Q: What surface does the binder cover?

A: A mostly helical face of a sigma-70-like protein from Streptosporangiales, where exposed leucines lie among arginines. The binder is a nanobody, numbered sequentially along its chain. All structures and binding effects here come from computation, not experiment.

Q: These are the starting sequences.

Target: MIETATVTRPSFAELFAAHYHALVRLAGLLGADDPEDIAQEAFSRLHTRRLRDDGAALAHLRSTVCNLTRNRLQPDP

Nanobody: EVQLQASGGGLVQAGGSLRLSCAASRSISSLLVMGWYRQAPGKQRELVASIIDDGNTIYPDSVKGRFAISRDNAENTVYLQMNSLKPEDTAVYYCNTMDLDLNEFWGQGTQVTVSS

Computed backbone of the complex, before any changes:
């Protein structure tokens, strides 16, 4: 059965290609020591979620990068 | 598209203070992060402060305790309060932002010169 029905559900590979470098830039702008590690972790966490479209995936990736970076720079809170 | 206008730079003696402003052309409540960078001649641009849409702030060790970023959503403006300035803080300061689609926008620089 080929994937049908929705033209807006991107594959993991498509999401990675579309957003990885932007997430690295975001993590760097937030002061992360290892922005690539942050972006890779965000994608790892996305893989465990059911998301309907690129917008939902982007919102999750964005939030995850922000949270991971904040926690690594200010671990006490 | 977001247009950013940085201002407030100038000449100040070591130990002094300056406040930089970054005015945005649209509501900053719709932006993911706003930040300040600086670049001295011959050096790479470096982050000096950022503020995330939830209000949390991030500083590198070189400015922590001396610089404070804040925002005023009603004025669509982000501020950088710089205290205890050192000659090493001399640089062109740029504000920037990323929107929810991770597009990045930069303001023109404002010169900060700290004399010894």
């Amino acid at each position: 059965m080929i994937e049908t029905a929705t033209v807006t559900r991107p594959s993991f590979a498509e999401l990675f290609a579309a957003h990885y470098h932007a997430l690295v830039r975001l993590a760097g702008l937030l002061g992360a020591d290892d922005p690539e590690d942050i972006a890779q972790e965000a994608f790892s966490r996305l893989h465990t979620r059911r998301l309907r479209d690129d917008g939902a995936a982007l919102a999750h990736l964005r939030s995850t990068v922000c949270n991971l970076t904040r926690n690594r720079l200010q671990p006490d809170p | 598209e977001v247009q950013l206008q940085a201002s407030g730079g100038g000449l100040v003696q070591a130990g002094g203070s300056l406040r930089l402003s970054c005015a945005a052309s649209r509501s900053i409540s719709s932006l993911l992060v706003m930040g300040w960078y600086r670049q001295a001649p011959g050096k790479q641009r470096e982050l000096v402060a950022s503020i995330i849409d939830d209000g949390n702030t991030i500083y590198p060790d070189s400015v922590k305790g001396r610089f404070a970023i804040s925002r005023d959503n009603a004025e669509n403006t982000v501020y950088l309060q710089m205290n205890s300035l050192k000659p090493e803080d001399t640089a062109v300061y740029y504000c920037n932002t990323m929107d929810l689609d991770l597009n990045e926008f930069w303001g023109q620089g404002t010169q900060v010169t700290v004399s010894s």

Each design mutates the best one so far, the reference. What do V33W in CDR1, S50K in CDR2 and L102W in CDR3 do together?

A: They cause a large predicted loss, with no reliable pose. In the reference, Val33 touches target Leu30, Ser50 grazes Leu29 and Leu30, and Leu102 nestles among Ala22, Leu23, Leu58 and Arg62. All three grow, so crowding is plausible.

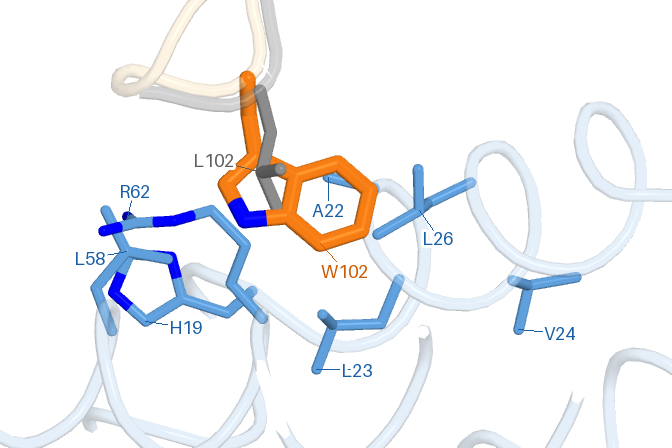
L102W overlaid on the reference pose near target Ala22, Leu23 and Arg62, with the old side chain gray, the new orange and target residues blue. Dashes in these pictures mark polar contacts in a single prediction; the text counts only contacts that most of the models share.

Q: And L102F alone?

A: Predicted affinity is essentially unchanged. Phenylalanine keeps the leucine's partners, reaches target Leu26 and gains a backbone hydrogen bond to Arg25. The ring fits without evident benefit, so leucine stays.

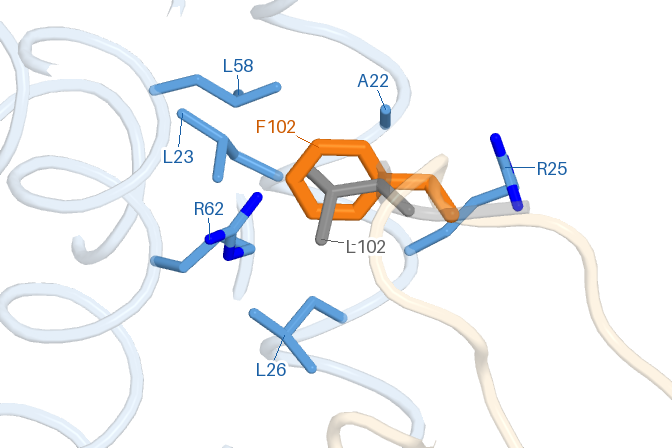
L102F among target Ala22, Leu23, Arg25, Leu26, Leu58 and Arg62.

Q: What about I52F in CDR2, with M98W and L100D in CDR3?

A: This design strongly outperforms in silico and becomes the reference. Phe52 keeps target Leu30 and Cys66 and adds Arg70, while Trp98 keeps Leu26 and Leu29 and adds Arg25. Asp100 preserves the leucine's contacts with target Arg62 and adds a salt bridge. Aromatic rings and carboxylates both suit arginine, which may explain the gain, though no single mutation can be credited.

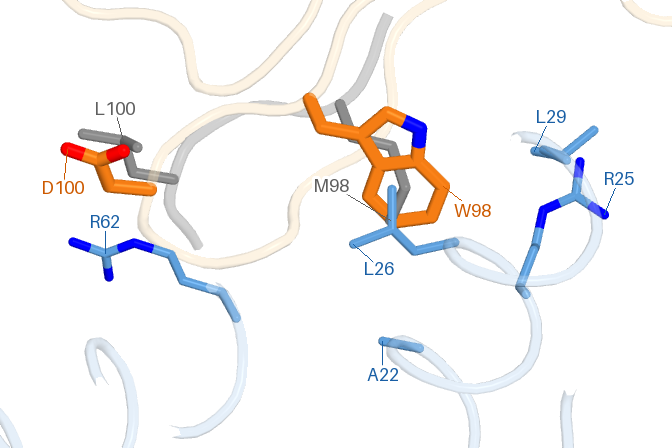
M98W and L100D beside target Arg25, Leu26, Leu29 and Arg62.

Q: How does L32D in CDR1 fare?

A: It is predicted to bind worse. The binder's Leu32 lies against target Arg62 and Cys66. Aspartate forms a salt bridge with Arg62 but gives up Cys66, and binder Asp100 stops packing against that arginine. The charge pair apparently fails to repay the lost packing.

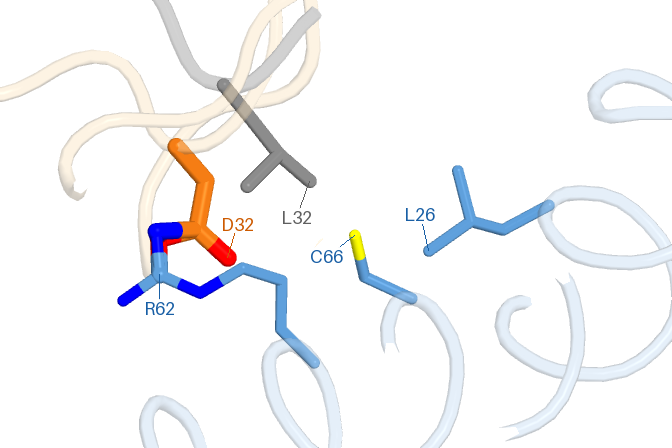
L32D near target Leu26, Arg62 and Cys66.

Q: What follows from L32S, I58F in CDR2 and N96D in CDR3?

A: A large predicted loss, without a trustworthy pose. Serine shortens the side chain touching target Arg62 and Cys66, phenylalanine enlarges the one touching Arg70 and Leu73, and aspartate puts charge near Leu29. Any of these could contribute.

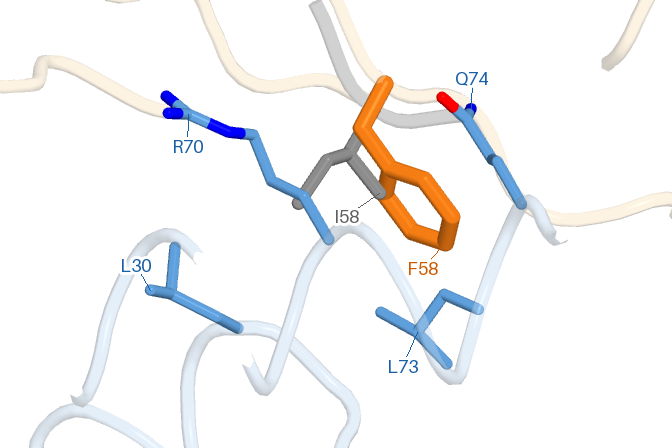
I58F overlaid on the reference pose near target Leu30, Arg70, Leu73 and Gln74.

Q: And I58L?

A: Predicted affinity increases, and Leu58 joins the reference. Isoleucine touches target Arg70 and Leu73, while leucine also reaches Leu30 and Gln74. Branching farther from the backbone may fit better in this setting.

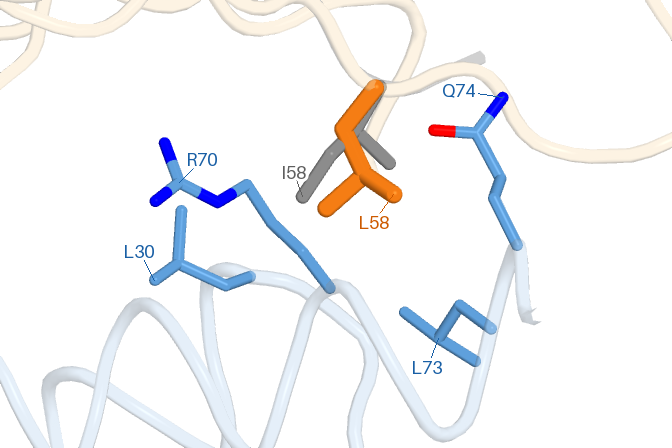
I58L against target Leu30, Arg70, Leu73 and Gln74.

Q: What happens with F52W, D54Q and L58R, all in CDR2?

A: The predicted effect is negative. Trp52 adds contact with target Thr69 and a hydrogen bond to Leu30's backbone. But Gln54 loses the aspartate's salt bridge to target Arg70, and the binder's Arg58 trades the leucine's partners for Gly31. The bridge from binder Asp100 to Arg62 also goes. A more positive loop probably suits this positive surface poorly.

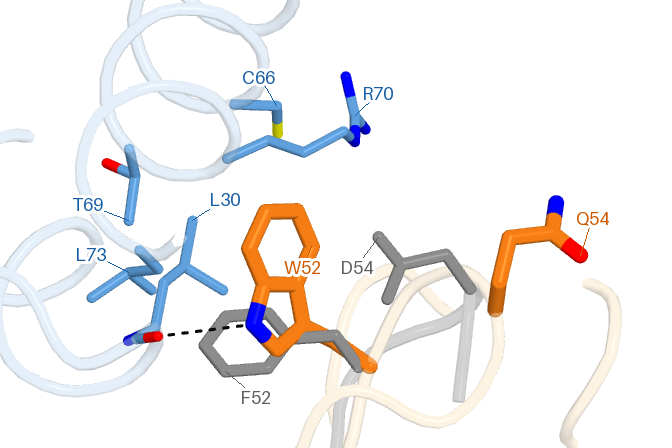
F52W and D54Q near target Leu30, Thr69 and Arg70, with the old binder overlaid on the new pose.

Q: How about F52Y, W98R and D100Q?

A: The design underperforms heavily in silico, and its placement is uncertain. Tyrosine brings a hydroxyl toward target Leu30 and Cys66, arginine replaces a ring beside Arg25, and glutamine removes the charge paired with Arg62. Poorer charge matching is one likely factor.

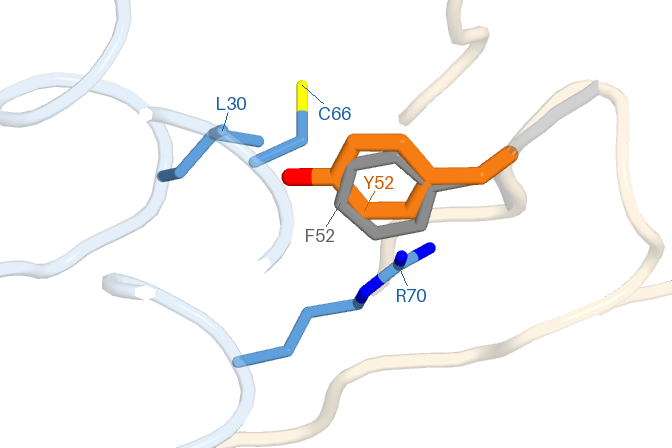
F52Y overlaid on the reference pose near target Leu30, Cys66 and Arg70.

Q: What does N56Y in CDR2 do?

A: The predicted effect is neutral. Tyrosine rests on target Arg70, as asparagine does, and adds a hydrogen bond to Gln74. That bond may merely replace one with water, and the reference stands.

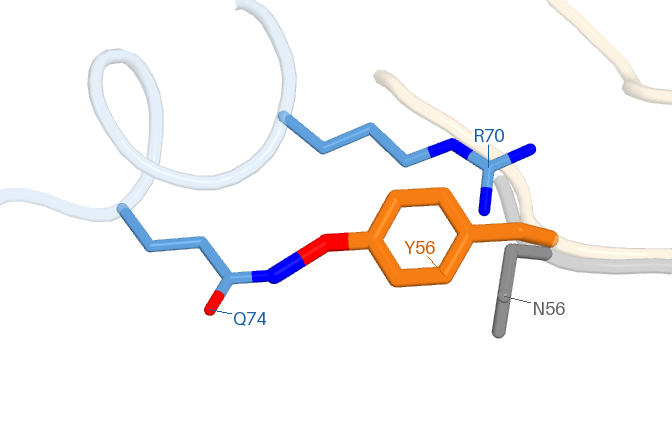
N56Y beside target Arg70 and Gln74.

Q: And L32D combined with V33P and N56D?

A: That gives a predicted gain, and all three are carried forward. Where valine only skims the target, Pro33 sits against Leu26 and Cys66. Asp56 adds a salt bridge to target Arg70. Asp32 trades the leucine's packing for a backbone hydrogen bond to Arg62, as binder Ser30 and Trp98 gain similar bonds and Asp100 loses its own. Trp98 also shifts from target Leu29 to Ala22. Since L32D alone is a predicted loss, context matters: perhaps proline takes over at Cys66.

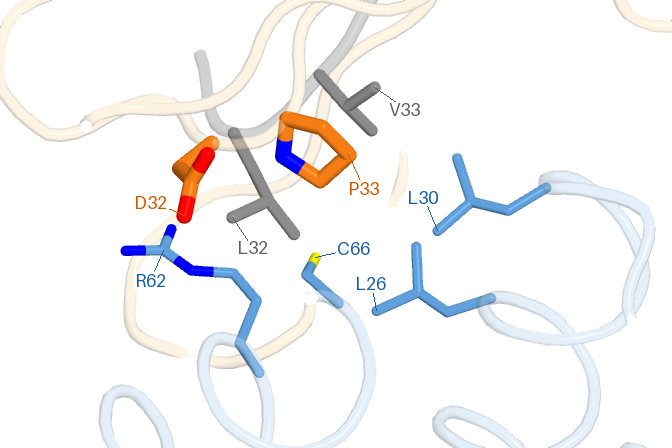
L32D and V33P near target Leu26, Leu30, Arg62 and Cys66.

Q: What about D56H, with D100K and D101E in CDR3?

A: Predicted binding holds about level, so none is kept. His56 replaces the salt bridge to target Arg70 with a hydrogen bond, and Lys100 leaves Arg62 for Ala59. Binder position 101 hardly reaches the target either way. The contacts do not explain why losing these bridges costs so little.

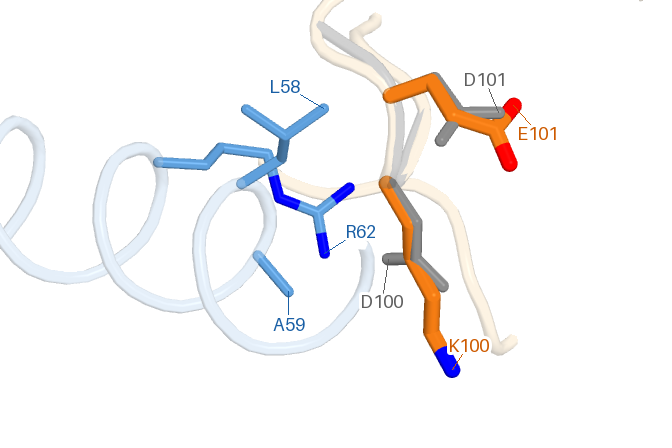
D100K and D101E near target Leu58, Ala59 and Arg62.

Q: How do F52Y, W98L and L102F fare?

A: Predicted affinity decreases sharply, and no dependable pose emerges. Leucine offers less surface than Trp98 to target Ala22, Arg25 and Leu26, while tyrosine adds polarity near Leu30. L102F alone is neutral on the starting design, so suspicion leans toward the other two.

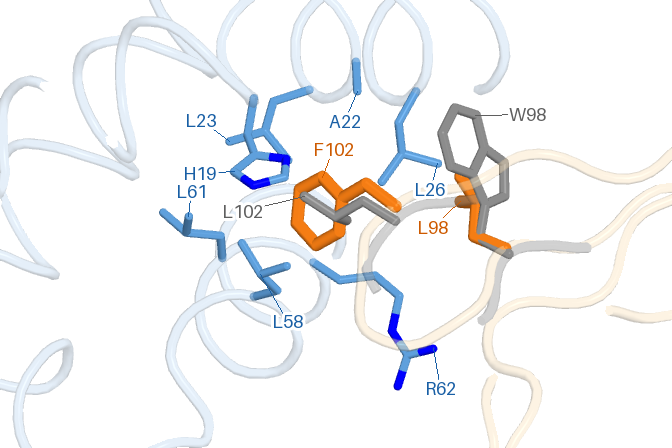
L102F and W98L overlaid on the reference pose near target Ala22, Leu23, Leu26 and Arg62.

Q: And S50G, D99E and L102S?

A: This design is predicted to bind far worse and has no convincing pose. Glycine may loosen CDR2 near target Leu30, and glutamate lengthens a CDR3 residue whose backbone bonds to Arg62. Serine removes most of the side chain packed among target His19, Leu23, Leu58 and Arg62, a plausible but unisolated cause.

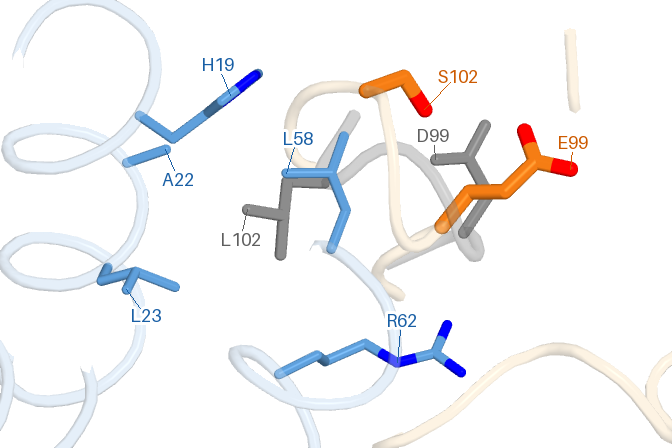
L102S and D99E overlaid on the reference pose near target His19, Leu23, Leu58 and Arg62.

Q: What comes of S30E and D32Y in CDR1, with D99W?

A: The predicted effect is strongly negative. Tyr32 keeps its backbone bond to target Arg62, packs against it and adds hydrogen bonds to Arg62 and Ser63. However, binder positions 30 and 99 lose their backbone bonds to Arg62, Asp100 loses its salt bridge, and Trp98 leaves target Ala22. The bulkier residues seem to disrupt the network around that arginine.

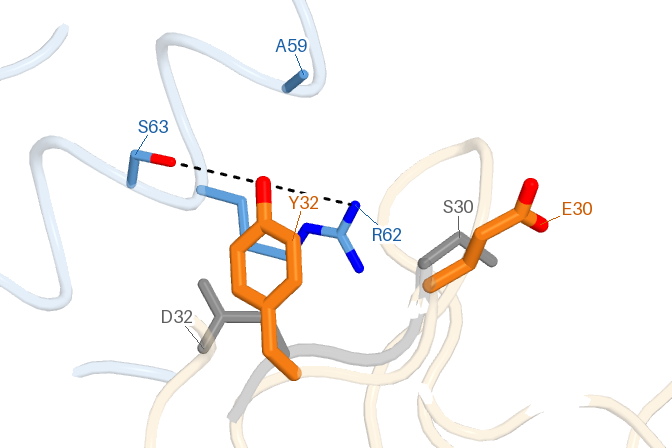
D32Y and S30E near target Ala59, Arg62 and Ser63.

Q: What if L58I restores the original residue?

A: There is no clear predicted change, and leucine stays. In this reference it touches target Leu73 and Gln74, whereas isoleucine touches Arg70. Leucine's earlier advantage seems to depend on its surroundings.

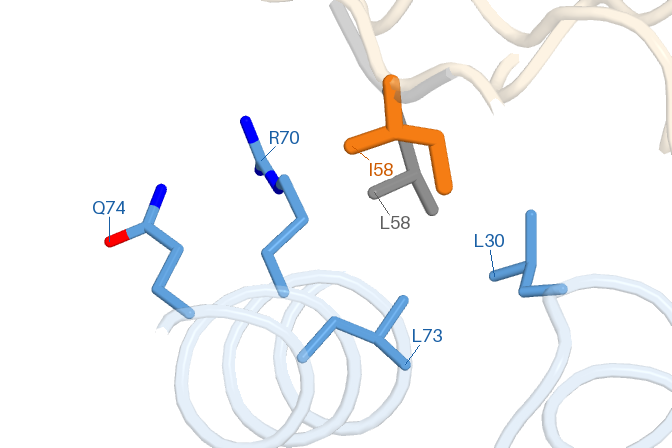
L58I near target Leu30, Arg70, Leu73 and Gln74.

Q: And L58F?

A: It matches the reference in silico and is not adopted. Phenylalanine keeps target Leu73 and Gln74, while binder Pro33 gains Leu30 and Asp56 stops packing on Arg70. This site appears to accept varied hydrophobic shapes.

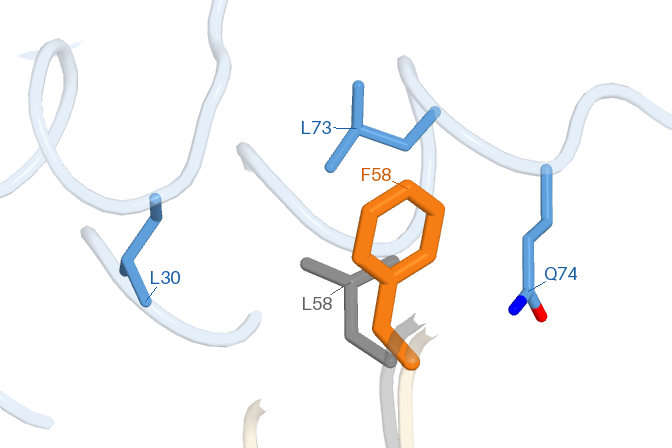
L58F near target Leu30, Leu73 and Gln74.

Q: What does W98E do?

A: It produces a large predicted loss, with no credible pose. Tryptophan covers target Ala22, Arg25 and Leu26 and bonds through its backbone to Arg62. Despite the nearby arginines, glutamate probably leaves nonpolar surface uncovered and is costly to bury.

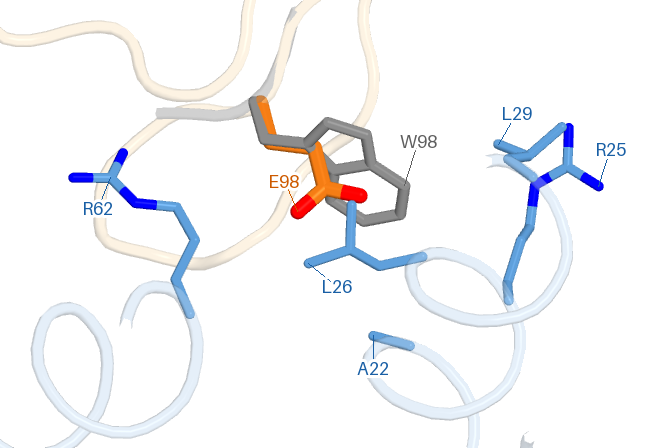
W98E overlaid on the reference pose near target Ala22, Arg25, Leu26 and Arg62.

Q: And W98F?

A: Predicted affinity stays about the same, so tryptophan remains. Phenylalanine keeps target Leu26 and the backbone bond to Arg62, exchanging Ala22 and Arg25 for Leu29. Either aromatic ring appears sufficient.

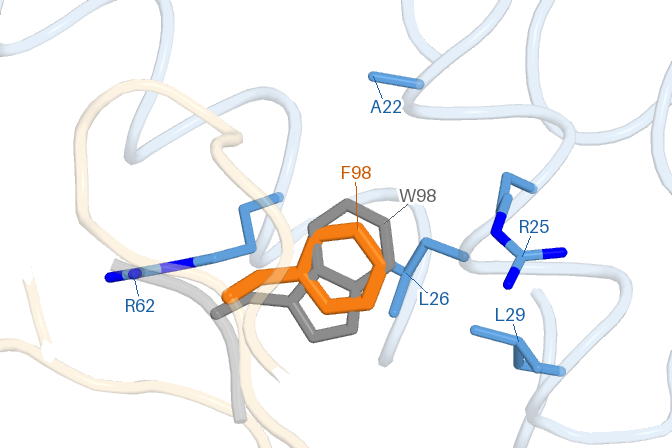
W98F near target Ala22, Arg25, Leu26, Leu29 and Arg62.

Q: Which design is best overall?

A: The one carrying L32D, V33P, I52F, N56D, I58L, M98W and L100D. It is predicted to bind far better than the start, with a confidently modelled interface.

Final sequence: EVQLQASGGGLVQAGGSLRLSCAASRSISSLDPMGWYRQAPGKQRELVASIFDDGDTLYPDSVKGRFAISRDNAENTVYLQMNSLKPEDTAVYYCNTWDDDLNEFWGQGTQVTVSS

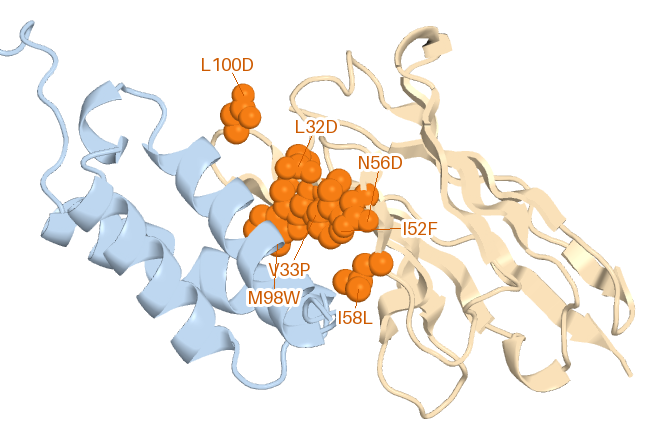
The final complex, with the target pale blue, the binder pale orange and side chains that differ from the start as orange spheres.

Q: What does this target want from a binder?

A: The predictions favor hydrophobic cover for its leucines and polar partners for its arginines. On the binder, that means tryptophan or phenylalanine at 98 over target Leu26, leucine or phenylalanine at 102 by Leu23, Phe52 over Leu30 and Cys66, and a hydrophobic residue at 58. Pro33 and framework Tyr37, Leu47 and Trp106 complete the cover.

Target Arg62 takes backbone hydrogen bonds from binder positions 30, 32, 98 and 99, and a salt bridge from Asp100. Binder Asp54 and Asp56 pair with Arg70, and Glu104 with Arg25, although the acids at 56 and 100 appear replaceable.

The predictions argue against charge at binder position 98, and against Asp32 without its accompanying mutations. More tentatively, since these changes come in groups, they disfavor a small polar residue at 102, tyrosine at 52, losing Asp54, and bulky substitutions that disturb the backbone bonds to target Arg62.